# Substitutions in a minibinder against a WbuC cupin domain

The target is a Bacteroidales protein annotated as a WbuC-family cupin fold metalloprotein, and the binder has 68 residues. All structures here are computed, and each reported effect rests on a prediction rather than a measurement.

Target sequence: MKLDKQLFDLVAKLAAESPRLRMNYDLRDSEEEDGQRMLNVLLPGTKSAIHRHTDTSEVVVCIYGSAIERFYDDEGKETEMVVMTAGSKCPGVVVEQGRYHSLEATNETGVIFEAKAHKYHPIKTEDVLDK

Starting binder: MIKIKTLKLEVTIKQKNKAYIKQVEKLYKQYAKQQAEDTGLELLSSKFSIEKLPNGDLRLTNIAYYKE

Structure prediction before any mutation:
């Protein structure tokens, strides 16, 4: 299976119909596989809640276009902003375990690959800072 | 009274290998789940189908059903 523009465009069409303006594509062999590996296609206007993962770190790499990862302290104040651009000097980040962060699009479609060691669990209310 | 809402996703493609069709099916079923979370509706089921068109193209369809 190729991770190519045809797949990205297919996912982007659904992202455009979603109120979130983003859509992920699960790359795991099954939903029972422990670990997370997926594409996330981001359209202009999408922004995640500020959240953290307390179980493991996460690797985020932009493979097409660009995307923004923002980091926050425990009070919700922004401490760092990274523009991840495919094929650039900074295509991605490691989100350290327990670090508050948010993901958002630039003014263009971005495609990121996301991976972490443990599969997704619903994020606890205490792990969301939504300002 | 229970009301049923539906979501239809559809794409027409030139004949592709089996893996691409499986990607579309996976994506459409995942989107149906995301819509349930976004709207608060309960996803009851979804049905994926493949129709071969007279010109040899494939119509891939997923119909999702939600309890309102």
């Amino acid at each position: 299976m190729k991770l190519d523009k045809q797949l990205f465009d297919l996912v982007a069409k659904l992202a455009a119909e979603s109120p979130r303006l983003r859509m992920n594509y699960d790359l795991r062999d099954s939903e029972e596989e422990d670990g997370q590996r997926m594409l996330n296609v981001l359209l202009p206007g999408t922004k995640s809640a500020i959240h953290r993962h307390t179980d493991t770190s996460e690797v985020v790499v932009c493979i097409y276009g660009s995307a923004i990862e923002r980091f926050y302290d425990d009070e919700g104040k922004e401490t760092e902003m990274v523009v991840m651009t495919a094929g650039s000097k900074c295509p991605g980040v490691v989100v350290e375990q327990g670090r508050y962060h948010s993901l958002e699009a630039t003014n263009e479609t971005g495609v990121i690959f996301e991976a972490k060691a443990h599969k997704y669990h619903p994020i606890k209310t205490e792990d969301v800072l939504d300002k | 009274m229970i009301k049923i809402k539906t979501l239809k996703l559809e794409v027409t493609i030139k004949q592709k290998n089996k893996a691409y069709i499986k990607q579309v099916e996976k994506l459409y079923k995942q989107y149906a789940k995301q819509q349930a979370e976004d709207t608060g509706l309960e996803l009851l089921s979804s049905k994926f189908s493949i129709e071969k068109l007279p010109n040899g193209d494939l119509r891939l369809t997923n119909i999702a059903y939600y309890k309102e």

The binder lays its first helix against a target helix and the neighboring strand. Binder L27 sits centrally, among target L10, V11, L14, M23 and Y25. Toward one end, binder Y20 meets target Q6. Toward the other, binder Q30 hydrogen-bonds to the target backbone, K33 pairs with target E31, and E37 and D38 pair with target R20.

Each candidate is compared with the parent sequence, the best design up to that point. Substitutions are always in the binder.

## 1. Y28R

Against the parent sequence, Y28R is predicted to leave binding about unchanged. This helix position packs on target L14 with either residue, so the aliphatic stem of arginine can apparently stand in for the ring. The substitution is not kept.

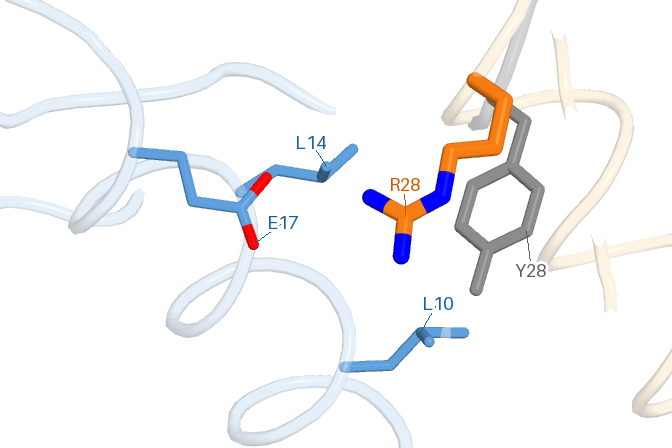
Y28R near target L10, L14 and E17, with the old side chain gray, the new one orange and target residues blue. Only one of the repeated predictions is pictured each time, with dashes for its possible hydrogen bonds; the text follows the consensus of the predictions, so the two can differ.

## 2. L27M and E37P

The expected effect of L27M with E37P is weaker binding. No reliable pose emerges. Methionine lengthens the central hydrophobic side chain, while proline removes the charge that pairs with target R20 and can disrupt a helix. Either could be responsible, and both are dropped.

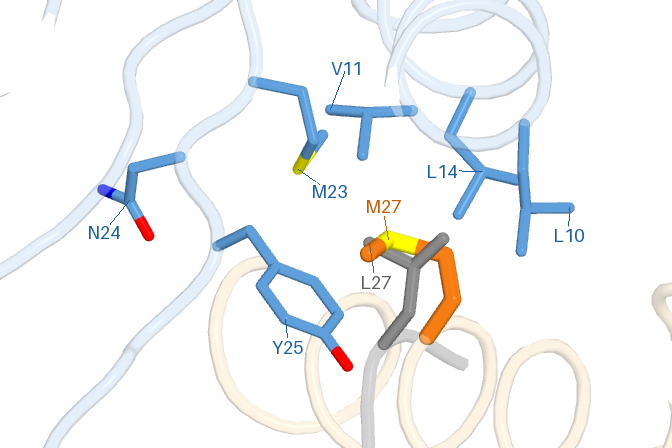
L27M among target L10, V11, L14, M23, N24 and Y25.

## 3. I13V and K18Q

For I13V with K18Q, the predicted binding verdict is neutral. Neither position 13, in the binder's first strand, nor position 18, in its helix, touches the target consistently before or after, which probably explains the indifference. The parent sequence stays.

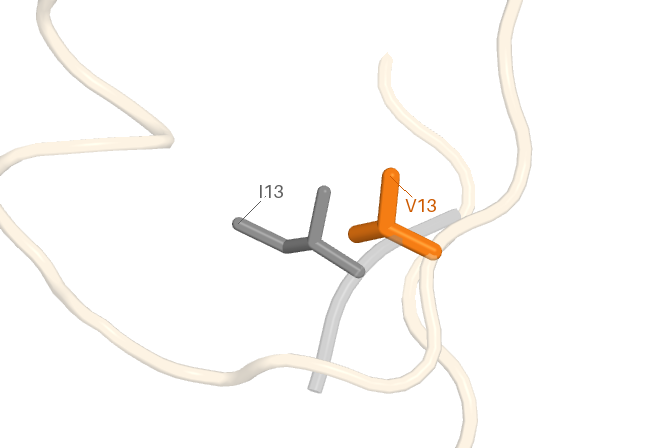
I13V, with no target residue close enough to draw.

## 4. Q30N

Q30N is predicted to make a poorer binder. Glutamine packs on target M23 and Y25 and hydrogen-bonds to the backbone of N24 and D26. Asparagine has the same amide on a shorter stem and may not reach, though the model cannot place this candidate confidently. Q30 stays.

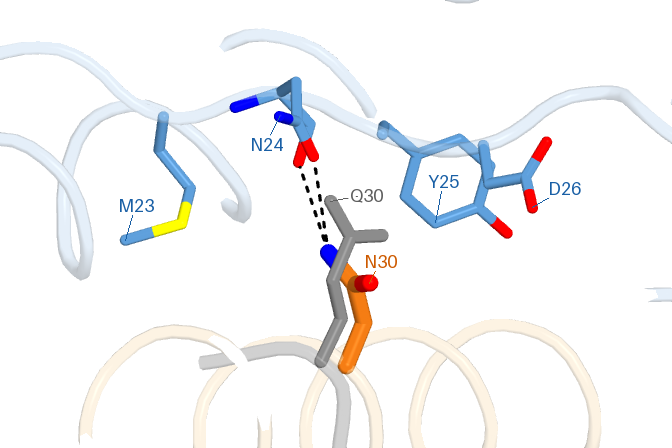
Q30N beside target M23, N24, Y25 and D26.

## 5. L9W

With L9W, modelled binding gets neither stronger nor weaker. Both side chains reach from the binder's strand to target L14. Binder Y20 picks up target L10, and Y31 bonds to the L14 backbone, without evident benefit. L9 stays.

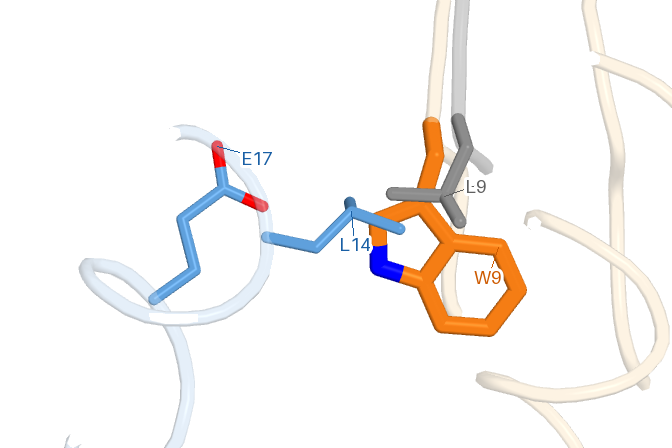
L9W near target L14 and E17.

## 6. Y31K

Looking at Y31K, the computed verdict is neutral. Lysine retains this helix position's packing on target L14 and M23 but loses the hydrogen bond to the E17 backbone, which therefore seems dispensable here. Y31 stays.

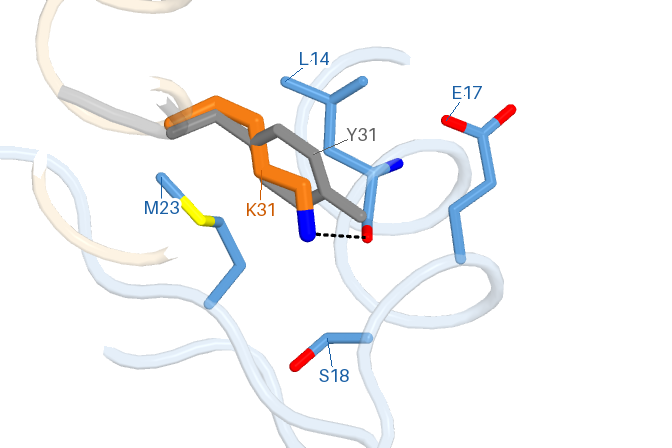
Y31K near target L14, E17, S18 and M23.

## 7. L27Y

Against the parent sequence, L27Y is predicted to leave a much poorer binder. The complex has no dependable pose. A large ring with a polar hydroxyl plausibly fits badly where leucine nestles between the target's helix and strand. It is discarded.

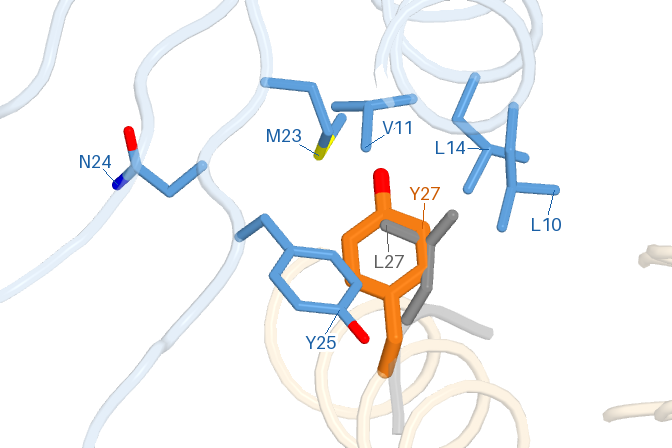
L27Y among target L10, V11, L14, M23, N24 and Y25.

## 8. Q23R and E37K

The expected effect of Q23R with E37K is that binding weakens. In the parent sequence, Q23 contacts target M1 and Y25, and E37 pairs with target R20. Lysine might repel R20, and arginine might crowd position 23, but the pose is uncertain and the effects cannot be separated. Neither is kept.

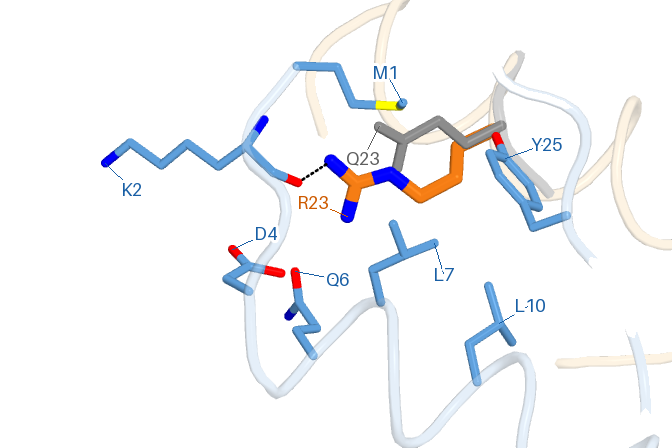
Q23R near target M1, K2, D4, Q6, L7, L10 and Y25.

## 9. Y20F

For Y20F, the predicted binding verdict is favorable. Tyrosine packs on target Q6, while phenylalanine also reaches L10. Losing the hydroxyl probably lets the ring settle against this nonpolar surface. Binder Q23 gains a hydrogen bond to the target K2 backbone, although L27 loses target M23. This candidate becomes the parent sequence.

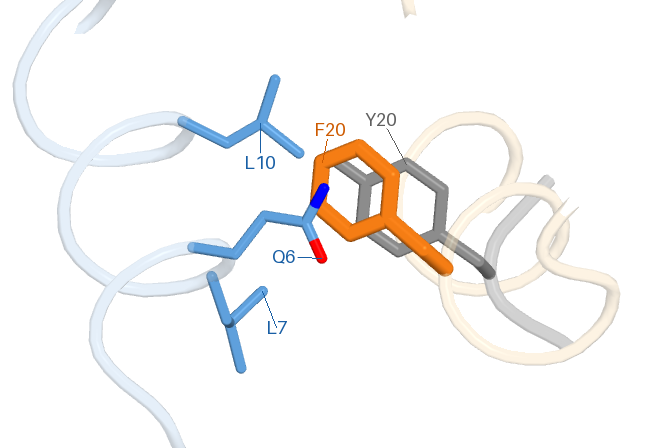
Y20F beside target Q6, L7 and L10.

## 10. Y31F

Y31F is predicted to give a poorer binder. Phenylalanine keeps target L14 and M23 and adds E17, while binder Q23 loses its contacts with target K2 and L7. The local contacts do not explain the decline, although both tyrosine and the tolerated lysine have a polar tip. Y31 stays.

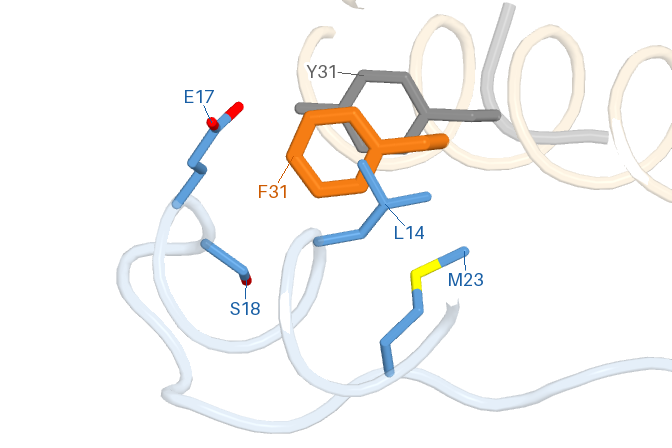
Y31F near target L14, E17, S18 and M23.

## 11. L27M

With L27M alone, modelled binding gets much weaker. Methionine keeps leucine's partners and adds target M23, but binder L9 loses target L14, and Q23 loses target K2 and L7. The longer side chain may unsettle the surrounding interface despite touching more of the target itself. It is dropped.

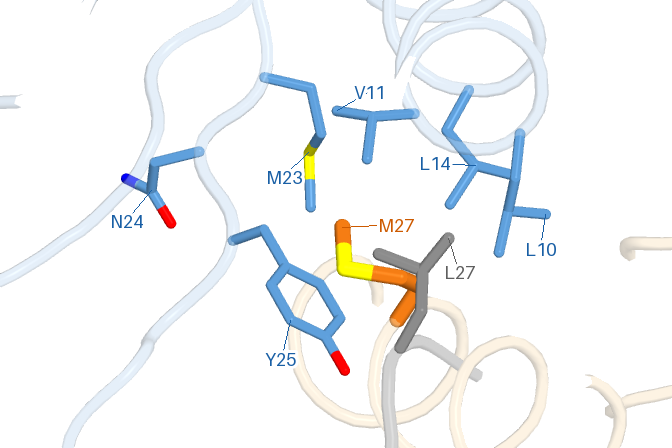
L27M against target L10, V11, L14, M23, N24 and Y25.

## 12. E10K and L27F

Looking at E10K with L27F, the computed verdict is strongly unfavorable. No trustworthy pose is found. Binder E10, in the strand, only grazes target K13, which lysine could repel. Crowding at position 27 would fit the tyrosine and methionine results, but this pair does not isolate it. Neither is kept.

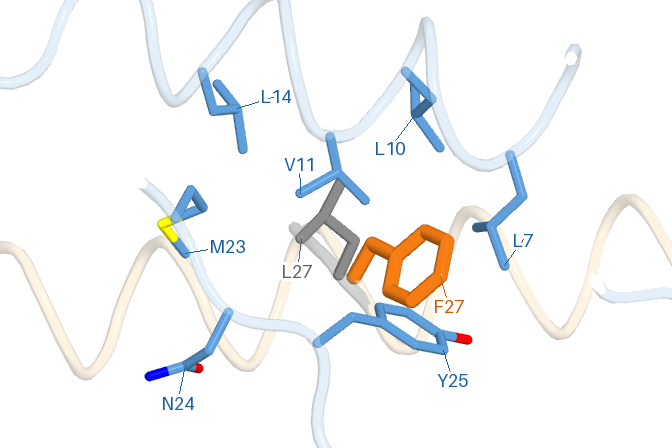
L27F, laid onto the parent's pose, among target L7, L10, V11, L14, M23, N24 and Y25.

## 13. K33R

Against the parent sequence, K33R is predicted to leave a better binder. Arginine preserves the salt bridge from the helix to target E31 and also packs against that residue, perhaps because its broad guanidinium group offers more surface. K33R is carried forward.

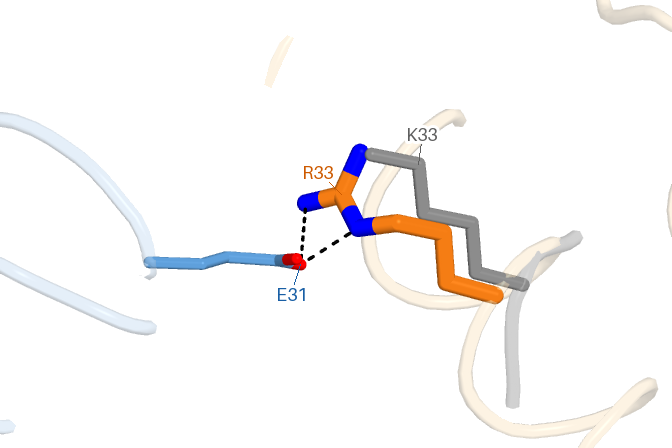
K33R beside target E31.

## 14. Q23D and L27V

The expected effect of Q23D with L27V is stronger binding. Aspartate keeps target M1 but gives up L7 and the K2 backbone bond. Valine keeps target L10 and Y25 but releases V11 and L14. Meanwhile, binder F20 gains target L7, and binder V11 gains target L10.

Shorter side chains may let the binder seat more closely, though neither substitution can be credited alone. Both join the parent sequence.

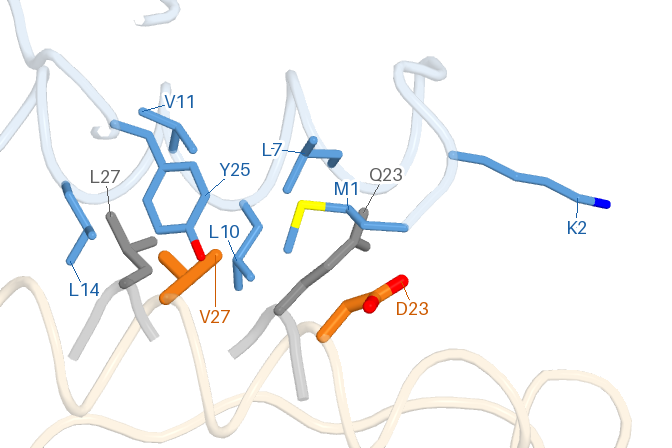
Q23D and L27V near target M1, K2, L7, L10, V11, L14 and Y25.

## 15. F20L

For F20L, the predicted binding verdict is strongly unfavorable. Phenylalanine spans target Q6, L7 and L10, whereas leucine holds only L10. The pose shifts, with the binder's strand meeting target K13 and D23 leaving target M1. Hydrophobicity without the ring's breadth seems insufficient. F20 stays.

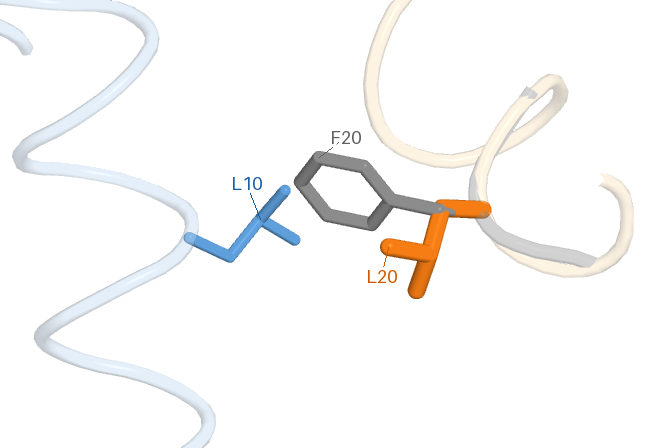
F20L beside target L10, with the old binder laid onto the new pose.

## 16. F20Y

F20Y is predicted to leave a poorer binder. Tyrosine retains target Q6 but loses L7 and L10, and binder V11 also loses target L10. This mirrors candidate 9 and again suggests that the hydroxyl suits this patch poorly. The reversion is not kept.

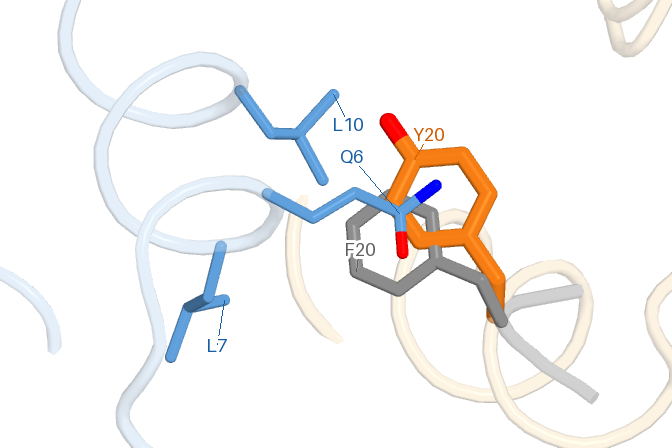
F20Y beside target Q6, L7 and L10.

## The final design and what the target favors

The best design is candidate 14, carrying Y20F, Q23D, L27V and K33R. It is predicted to bind far better than the start, with a confidently modelled interface.

Final binder: MIKIKTLKLEVTIKQKNKAFIKDVEKVYKQYARQQAEDTGLELLSSKFSIEKLPNGDLRLTNIAYYKE

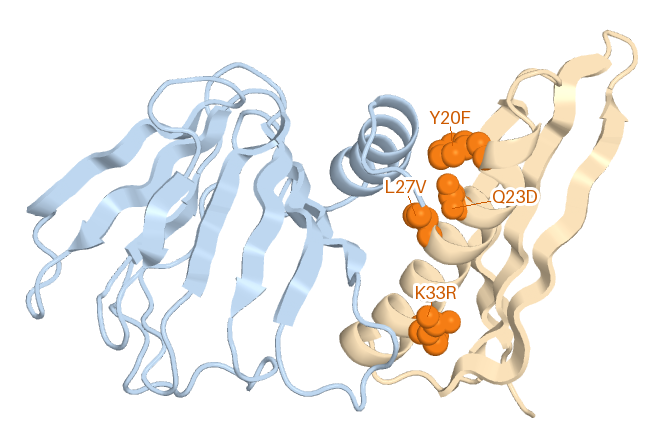
The final complex, with the target pale blue, the binder pale orange and side chains that differ from the start as orange spheres.

The predictions favor a helix covering the target's hydrophobic patch around L7, L10, L14, M23 and Y25. At binder position 20, they prefer phenylalanine, an aromatic ring without a hydroxyl. At 27, they prefer a compact, branched aliphatic residue: leucine, or valine in combination with D23. Position 30 favors glutamine, long enough to reach the target D26 backbone.

Position 31 packs on target L14 and M23 and appears to prefer a polar tip. Arginine is favored over lysine at 33, although its salt bridge to target E31 is not a steady feature of the final model. Binder positions 9 and 28 tolerate the substitutions tried.

The predictions argue against methionine or aromatic rings at 27, leucine or tyrosine at 20, asparagine at 30 and phenylalanine at 31. Proline and lysine at 37 are disfavored only in combinations, so their individual effects remain unknown.